# Substitutions in a helical minibinder against FliL

The target was the flagellar protein FliL from Negativicutes, possibly just one domain of it. Its binding site was a face of β-strands bordered by loops and short stretches of helix.

Target sequence: MHVMNKNAAQTEHRDPGVFVKLGDPKEGLIVNVGGVNTGRYLKIGVVLELSPDSVGKDGKIAPANETKILDAVLQVLRAKKAEDFDPSKQGALKINIKEEVNKAFGKDCVYEVYITTFVLQ

Starting minibinder, 81 residues: GQQQAAYANRKFNRKLLEEILEEFKENMQEMEQQMEEEAEEAKGGGKKKKAKKQQRRRQRQMTRDFERLAEAMQRALRRAA

The predicted pose of the binder on its target:
């Protein structure tokens, strides 16, 4: 068995992130794909790992910042067409989400994006 | 309720981790059931093999993200303890 001394060890030594599950606890985020006239929707589970600098004194993300994060993610999802959700493009989707959330915060705050549920109807 | 703000943050992360681990277990069980049902139905449909291949790829991507997330959250919980 190989030893876990590869790049994973470097990731394990950074300060722990703060995790935020977006949207409804069970349904995640629901958006229309390609506009409302298409009748298609996406149900997607998104969890963000944010740097510890993203939380306030109480250890929580301020409500205004939670709103900015949610708006940024929804803006990314709503701008996509169905082909943009092809599995081969999931990496690009995560990068877009990271970039828009960082932009909304005004700093590099996103460590990772995790997609935990994906249903395209 | 009288804990310091820093201690409250660690308790919040522990509760969230437990919730996500429960969701992970449920999603893995559902994905296994879906794949078993699709295997039983798939013997006839050649024209659906491309869409089915993409569905399985999405399922594998979600499973990998669940595993990465669970590992990251467990690591964060150990550091907070």
């Amino acid at each position: 068995m190989h030893v876990m001394n590869k790049n994973a060890a470097q990731t394990e030594h950074r300060d722990p992130g703060v995790f935020v599950k977006l949207g409804d606890p069970k349904e995640g985020l629901i958006v229309n794909v390609g506009g409302v006239n298409t009748g298609r929707y996406l149900k997607i589970g998104v969890v963000l790992e944010l740097s510890p600098d993203s939380v306030g004194k109480d250890g929580k993300i301020a409500p205004a910042n939670e709103t900015k994060i949610l708006d940024a993610v929804l803006q990314v999802l709503r701008a996509k067409k169905a082909e943009d959700f092809d599995p081969s493009k999931q990496g690009a989707l995560k990068i877009n989400i990271k970039e828009e959330v960082n932009k909304a915060f005004g700093k590099d705050c996103v460590y990772e994006v995790y997609i935990t549920t994906f249903v395209l109807q | 309720g009288q804990q310091q703000a820093a201690y409250a943050n660690r308790k919040f992360n522990r509760k969230l981790l437990e919730e996500i681990l429960e969701e992970f277990k449920e999603n893995m069980q559902e994905m296994e059931q879906q794949m078993e049902e699709e295997a039983e139905e798939a013997k006839g449909g050649g024209k659906k093999k491309k869409a089915k291949k993409q569905q399985r790829r999405r399922q594998r991507q979600m499973t990998r993200d669940f595993e990465r997330l669970a590992e990251a959250m467990q690591r964060a919980l150990r550091r907070a303890a």

The binder's second helix made most of the initial contacts, running from target P87 across the strand segment Y114 to F118 and on to F19 and V47. Its first helix touched target F19 and K21.

All structures and outcomes here came from computation, not measurement. Each mutant was built on the best design so far, called the working design, and compared with it. Substitutions always refer to the binder.

## D65G

D65G was judged a loss in predicted binding. Binder D65 had formed a salt bridge with target K94 and a hydrogen bond to the backbone of target I115. With glycine, the binder could not be placed reliably. Losing both polar links, and perhaps loosening the helix, was the likely cause. The starting design stayed.

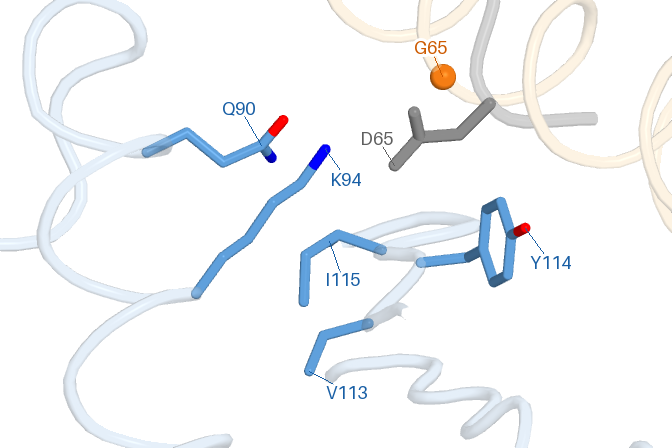
D65G beside target K94 and I115, with the old side chain in gray, the new residue in orange and the target in blue. Throughout, dashed lines are the polar contacts of just the one model drawn; the text goes by what most predictions agree on, which may be fewer bonds.

## Q61R and M62I

For Q61R with M62I, binding was expected to hold about level, and the pair was not adopted. Binder R61 still hydrogen-bonded to the backbone of target P87, and I62 covered target T116, T117 and F118 as methionine had. That continuity may explain the tolerance, although binder R79 lost its bond to the backbone of target R14.

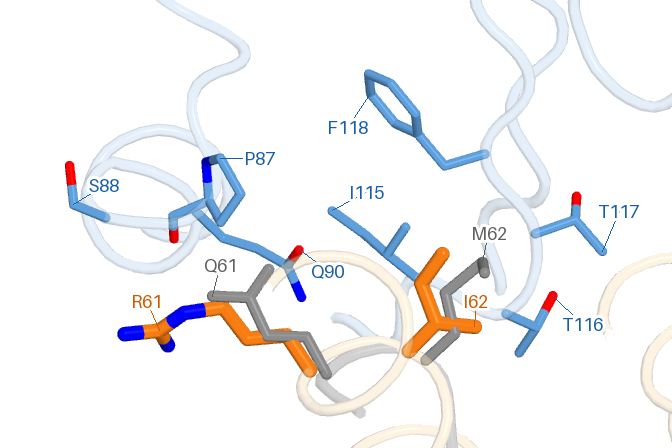
Q61R and M62I with target P87, Q90 and T116 to F118.

## A6N and N27A

The predicted change for A6N with N27A was a large increase in binding, making this the working design. Position 6 had no lasting target contact either way. Binder N27 had only grazed target T116 and T117, whereas A27 settled against T117. Binder I20 also gained packing against target K21 and V47, and binder E23 bonded to the backbone of target G28. The smaller alanine may have let the first helix sit closer, but neither substitution was tested alone.

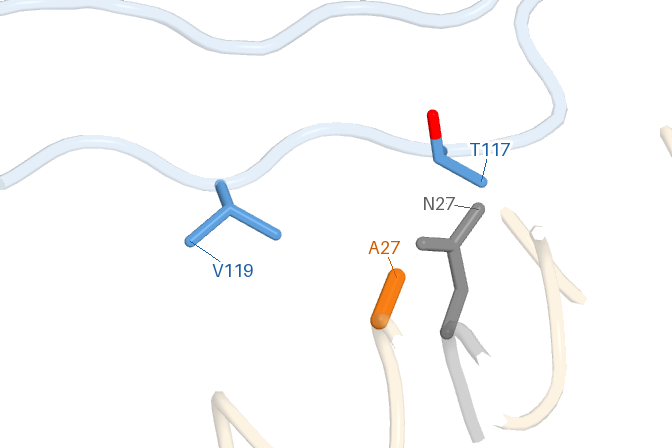
N27A near target T117 and V119, with the old binder laid onto the new pose.

## Q54A and M62L

The Q54A, M62L mutant was classed as strongly reducing predicted affinity and was dropped. Alanine gave up the hydrogen bond to target D86 and most contact with P87. Branched leucine touched target I115 but no longer F118, which methionine had reached. Binder E30 also lost target K43 and V119. Either substitution could have been responsible.

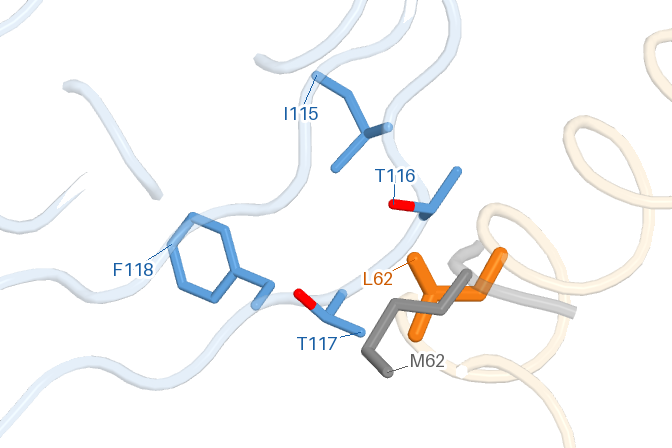
M62L against target I115 to F118.

## A27W and R79K

The computed verdict on A27W with R79K was a large loss, so neither was kept. Binder W27 still lay against target T117 and added a hydrogen bond to the F118 backbone, while K79 touched target P16 as arginine had. However, binder I20, E23 and E30 lost contacts with target T116, G28 and K43, respectively. The bulky indole may have disturbed the first helix's fit.

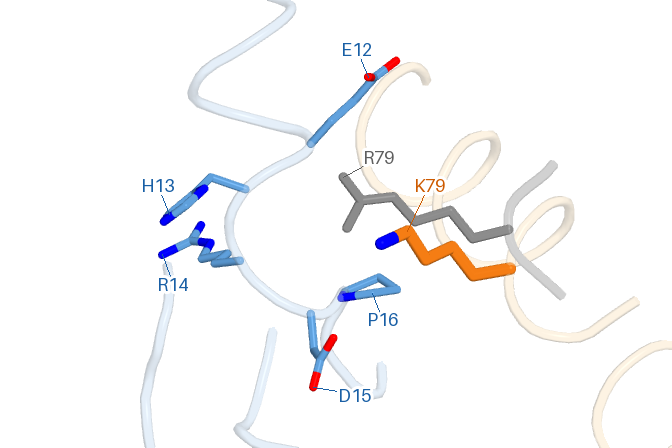
R79K beside target E12 to P16.

## A5V

With A5V, binding was expected to fall, and the working design stood. Valine rested against target K57, which alanine had only brushed. Binder R58 gained a hydrogen bond to target Q90, while binder E23 lost its bond to target G28. These mixed changes did not clearly explain the decline.

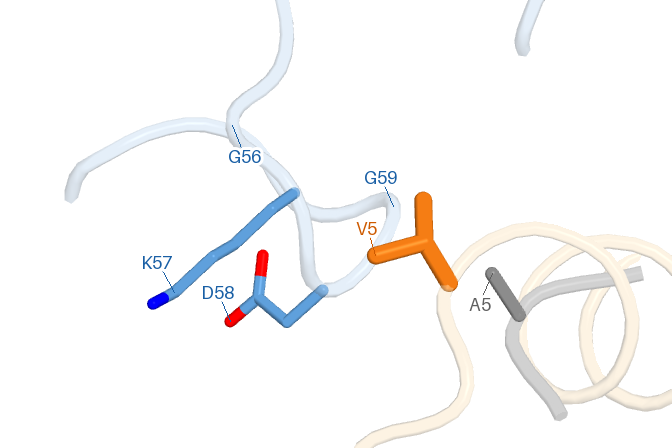
A5V near target G56 to G59.

## A72L

Modelled binding showed a large decrease for A72L, which was discarded. Leucine kept alanine's contact with target F19 and added P16, but the pose shifted. Binder L17 and F24 gained packing, while binder I20 came away from target K21 and T116. A branched, nonpolar group here apparently fitted only at a cost elsewhere.

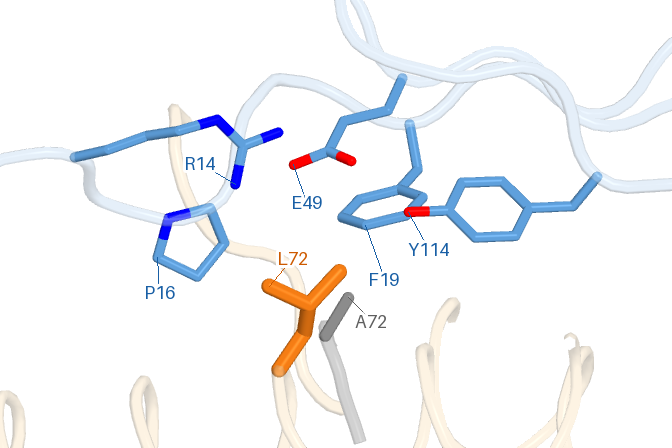
A72L among target R14, P16, F19 and E49.

## F24N

F24N was classed as sharply lowering predicted affinity and was set aside. Phenylalanine had scarcely met target T116 and T117, whereas asparagine hydrogen-bonded to the T116 backbone, so the contacts did not explain the result. Possibly the ring had supported packing between the binder's own helices.

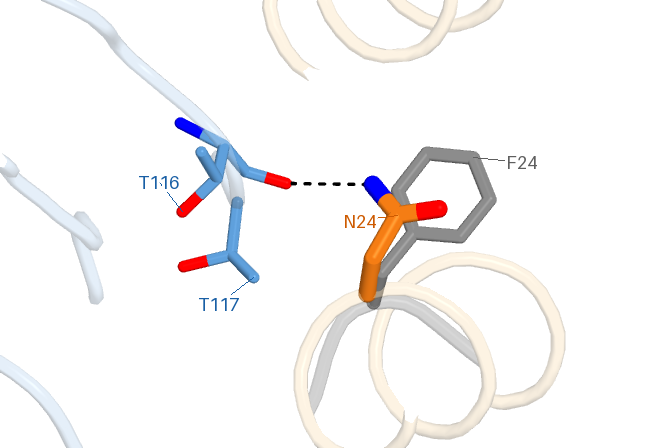
F24N next to target T116 and T117.

## L16M

L16M came out as a large predicted loss, and leucine stayed. Binder L16 had spanned target F19 and K21, but methionine touched only F19. Binder E23, E30 and D65 also lost contacts with target G28, Q121 and I115, respectively. Since both side chains are hydrophobic, leucine's shape probably mattered.

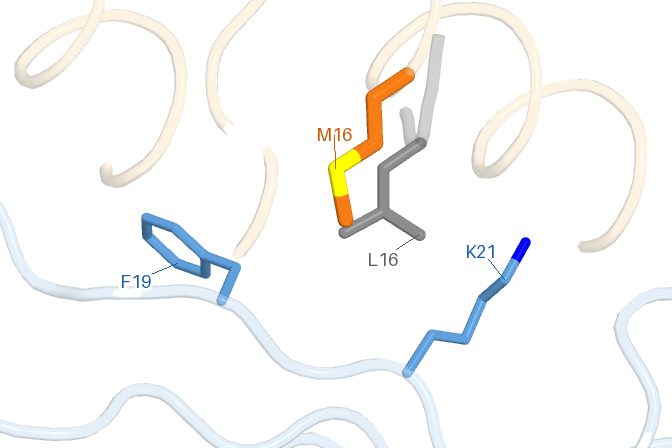
L16M with target F19 and K21.

## I20R and R68K

For I20R with R68K, binding was expected to fall steeply, and the pair was rejected. Binder I20 had nestled among target K21, V47 and T116; arginine kept only K21, and the pose moved. Binder K68 still touched target Y114 and no longer crowded the like charge of K94, but lacked the salt bridge to E112. Placing a charge in a largely nonpolar niche beside a lysine was a plausible cause, though the lost bridge may have contributed.

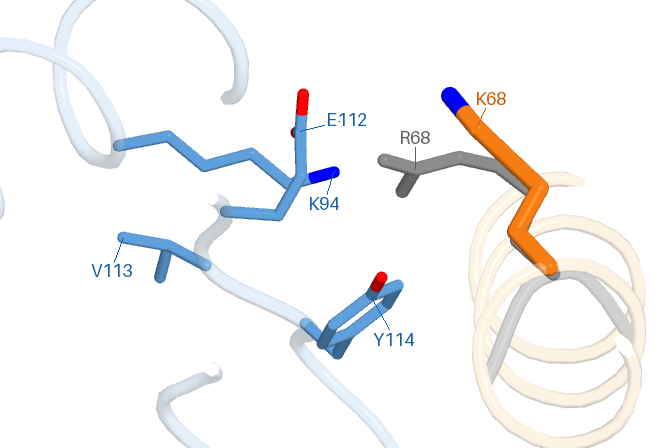
R68K near target K94, E112 and Y114.

## Q61N

The predicted effect of Q61N was an increase in binding, and it entered the working design. The shorter amide kept the hydrogen bond to the backbone of target P87 and the packing against Q90, but stopped packing against P87. Binder R64 came near the like charge of target K94. Nothing in these contacts readily accounted for the gain.

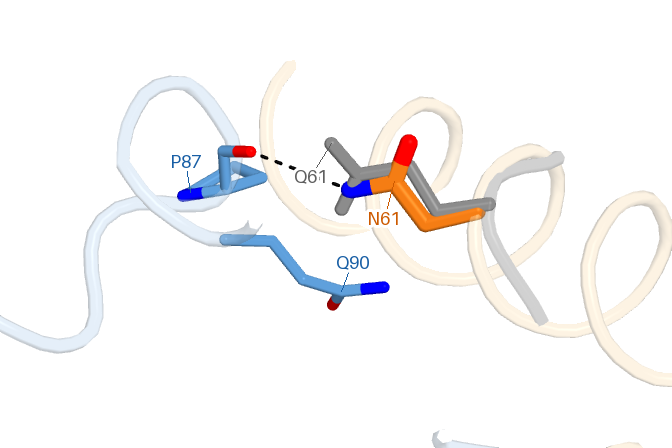
Q61N beside target P87 and Q90.

## F24L and L69H

The F24L, L69H mutant was rated far weaker in predicted affinity and was not kept. Binder L69 had covered the hydrophobic patch of target F19, V47 and Y114, while binder F24 had hardly reached the target. No dependable pose emerged for the mutant. Polar histidine may have suited that patch poorly, but removing F24 had already proved costly once.

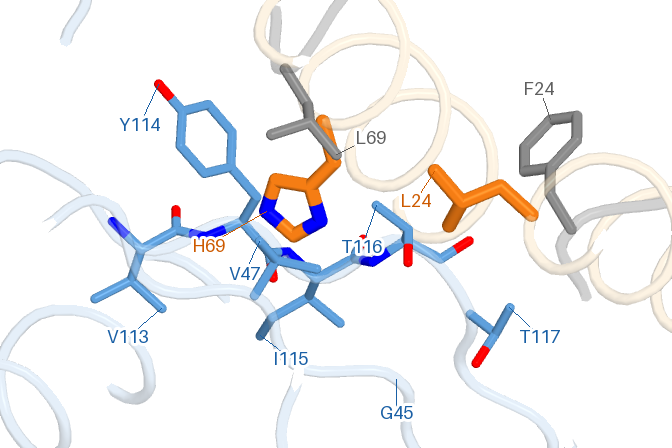
F24L and L69H laid onto the earlier design's pose, near target V47, Y114, T116 and T117.

## E23A and R58Q

E23A with R58Q was judged neutral for predicted binding, leaving the working design unchanged. Alanine gave up the salt bridge to target K21. Binder Q58 preserved arginine's packing against target P87 and F118 and added a hydrogen bond to Q90. The effects may have cancelled, or both may have been small.

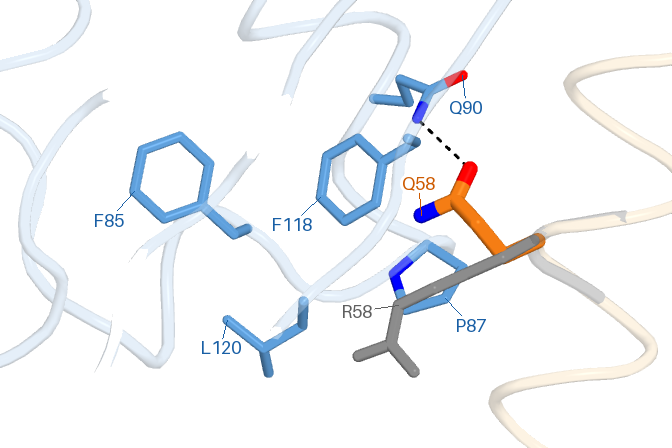
R58Q among target P87, Q90 and F118.

## E23N and A72R

For E23N with A72R, binding was expected to rise, and both were carried forward. Binder N23 traded the salt bridge for hydrogen bonds to target K21 and the P25 backbone, while binder E19 took over pairing with K21. Binder R72 kept contact with target F19, bonded to the backbone of H13, R14 and D15, and formed a salt bridge with E49. Unlike leucine, arginine offered a charged tip to this polar rim, a plausible advantage that the paired substitutions could not isolate.

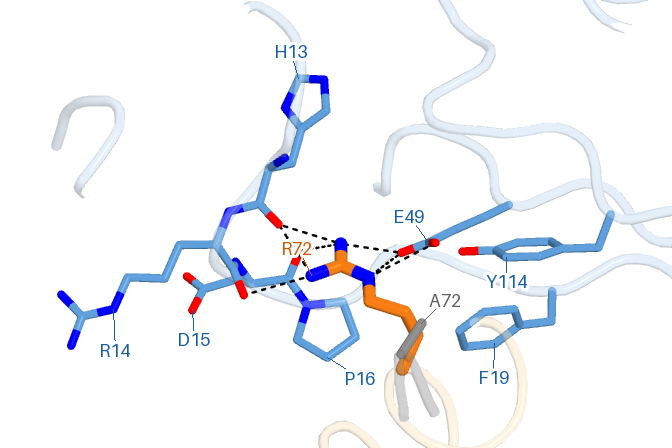
A72R with target H13 to P16, F19 and E49.

## R58Q and R75K

Computed binding showed essentially no change for R58Q with R75K, and neither was adopted. Binder Q58 again kept its packing and added the bond to target Q90, while K75 touched target P16 as arginine had. In both mutants carrying R58Q, the extra hydrogen bond came without a net benefit.

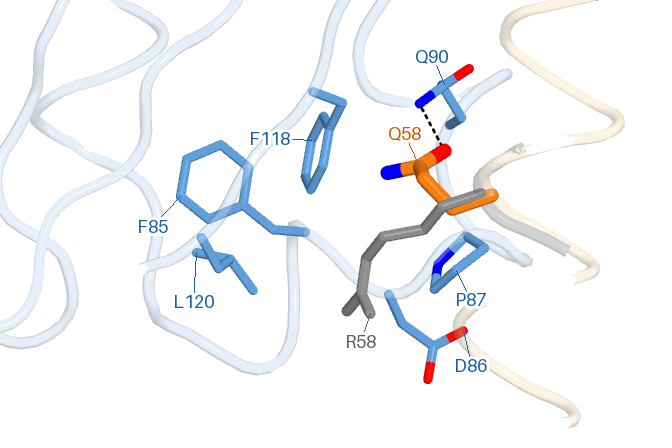
R58Q near target D86, P87, Q90 and F118.

## E19F and R72Y

The E19F, R72Y mutant was classed as greatly reducing predicted affinity and was dropped. The binder's new phenylalanine touched target P25 but lost the salt bridge to K21. Tyrosine lay against target P16 and F19 without arginine's backbone bonds or its bridge to E49. Binder N13 gained contacts, while binder I20 and N23 lost some. Aromatic packing apparently could not replace the polar links, though each substitution's share was unknown.

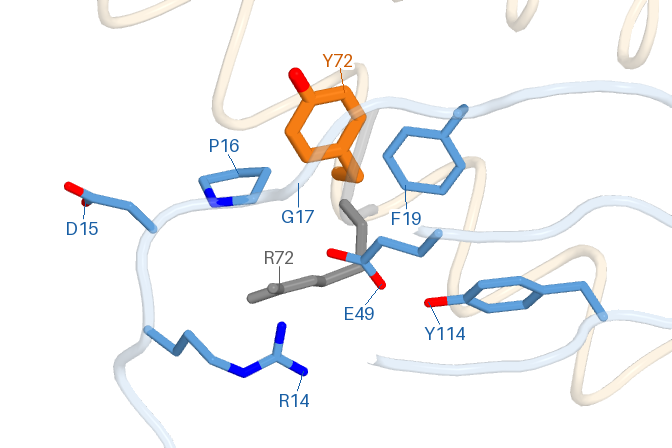
R72Y beside target R14 to G17, F19 and E49.

## The final design

The best design carried A6N, E23N, N27A, Q61N and A72R. It was predicted to bind far better than the start, with a confidently modelled interface.

Final sequence: GQQQANYANRKFNRKLLEEILENFKEAMQEMEQQMEEEAEEAKGGGKKKKAKKQQRRRQRNMTRDFERLAERMQRALRRAA

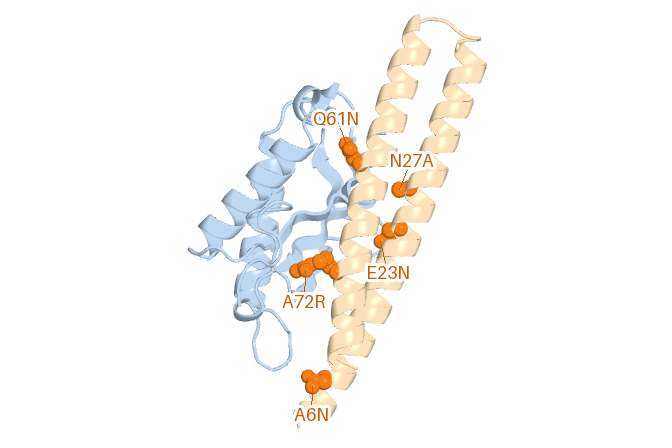
The final complex, with the target pale blue, the binder pale orange and side chains that differ from the start as orange spheres.

## What this target wants from a binder

The predictions favored a hydrophobic center, with binder L16, I20 and L69 over the patch around target F19 and V47. Binder position 62 appeared to need a nonpolar side chain reaching target F118, as methionine and isoleucine did. Small alanine at binder position 27 suited target T117, and binder F24 was worth keeping despite its scant target contact.

Around that center, they favored polar groups with specific partners: binder D65 for target K94 and the I115 backbone, binder N61 for the target P87 backbone, binder E19 and N23 for target K21, and binder R72 for target E49 and the H13 to D15 loop.

They disfavored glycine at binder position 65, methionine at 16, valine at 5, asparagine at 24 and leucine at 72. Paired substitutions also argued, less firmly, against bulk at 27, charged or polar groups at 20 and 69, and aromatics at 19 and 72. An added contact was a poor guide by itself, since several mutants gained one while losing others and fell in predicted binding.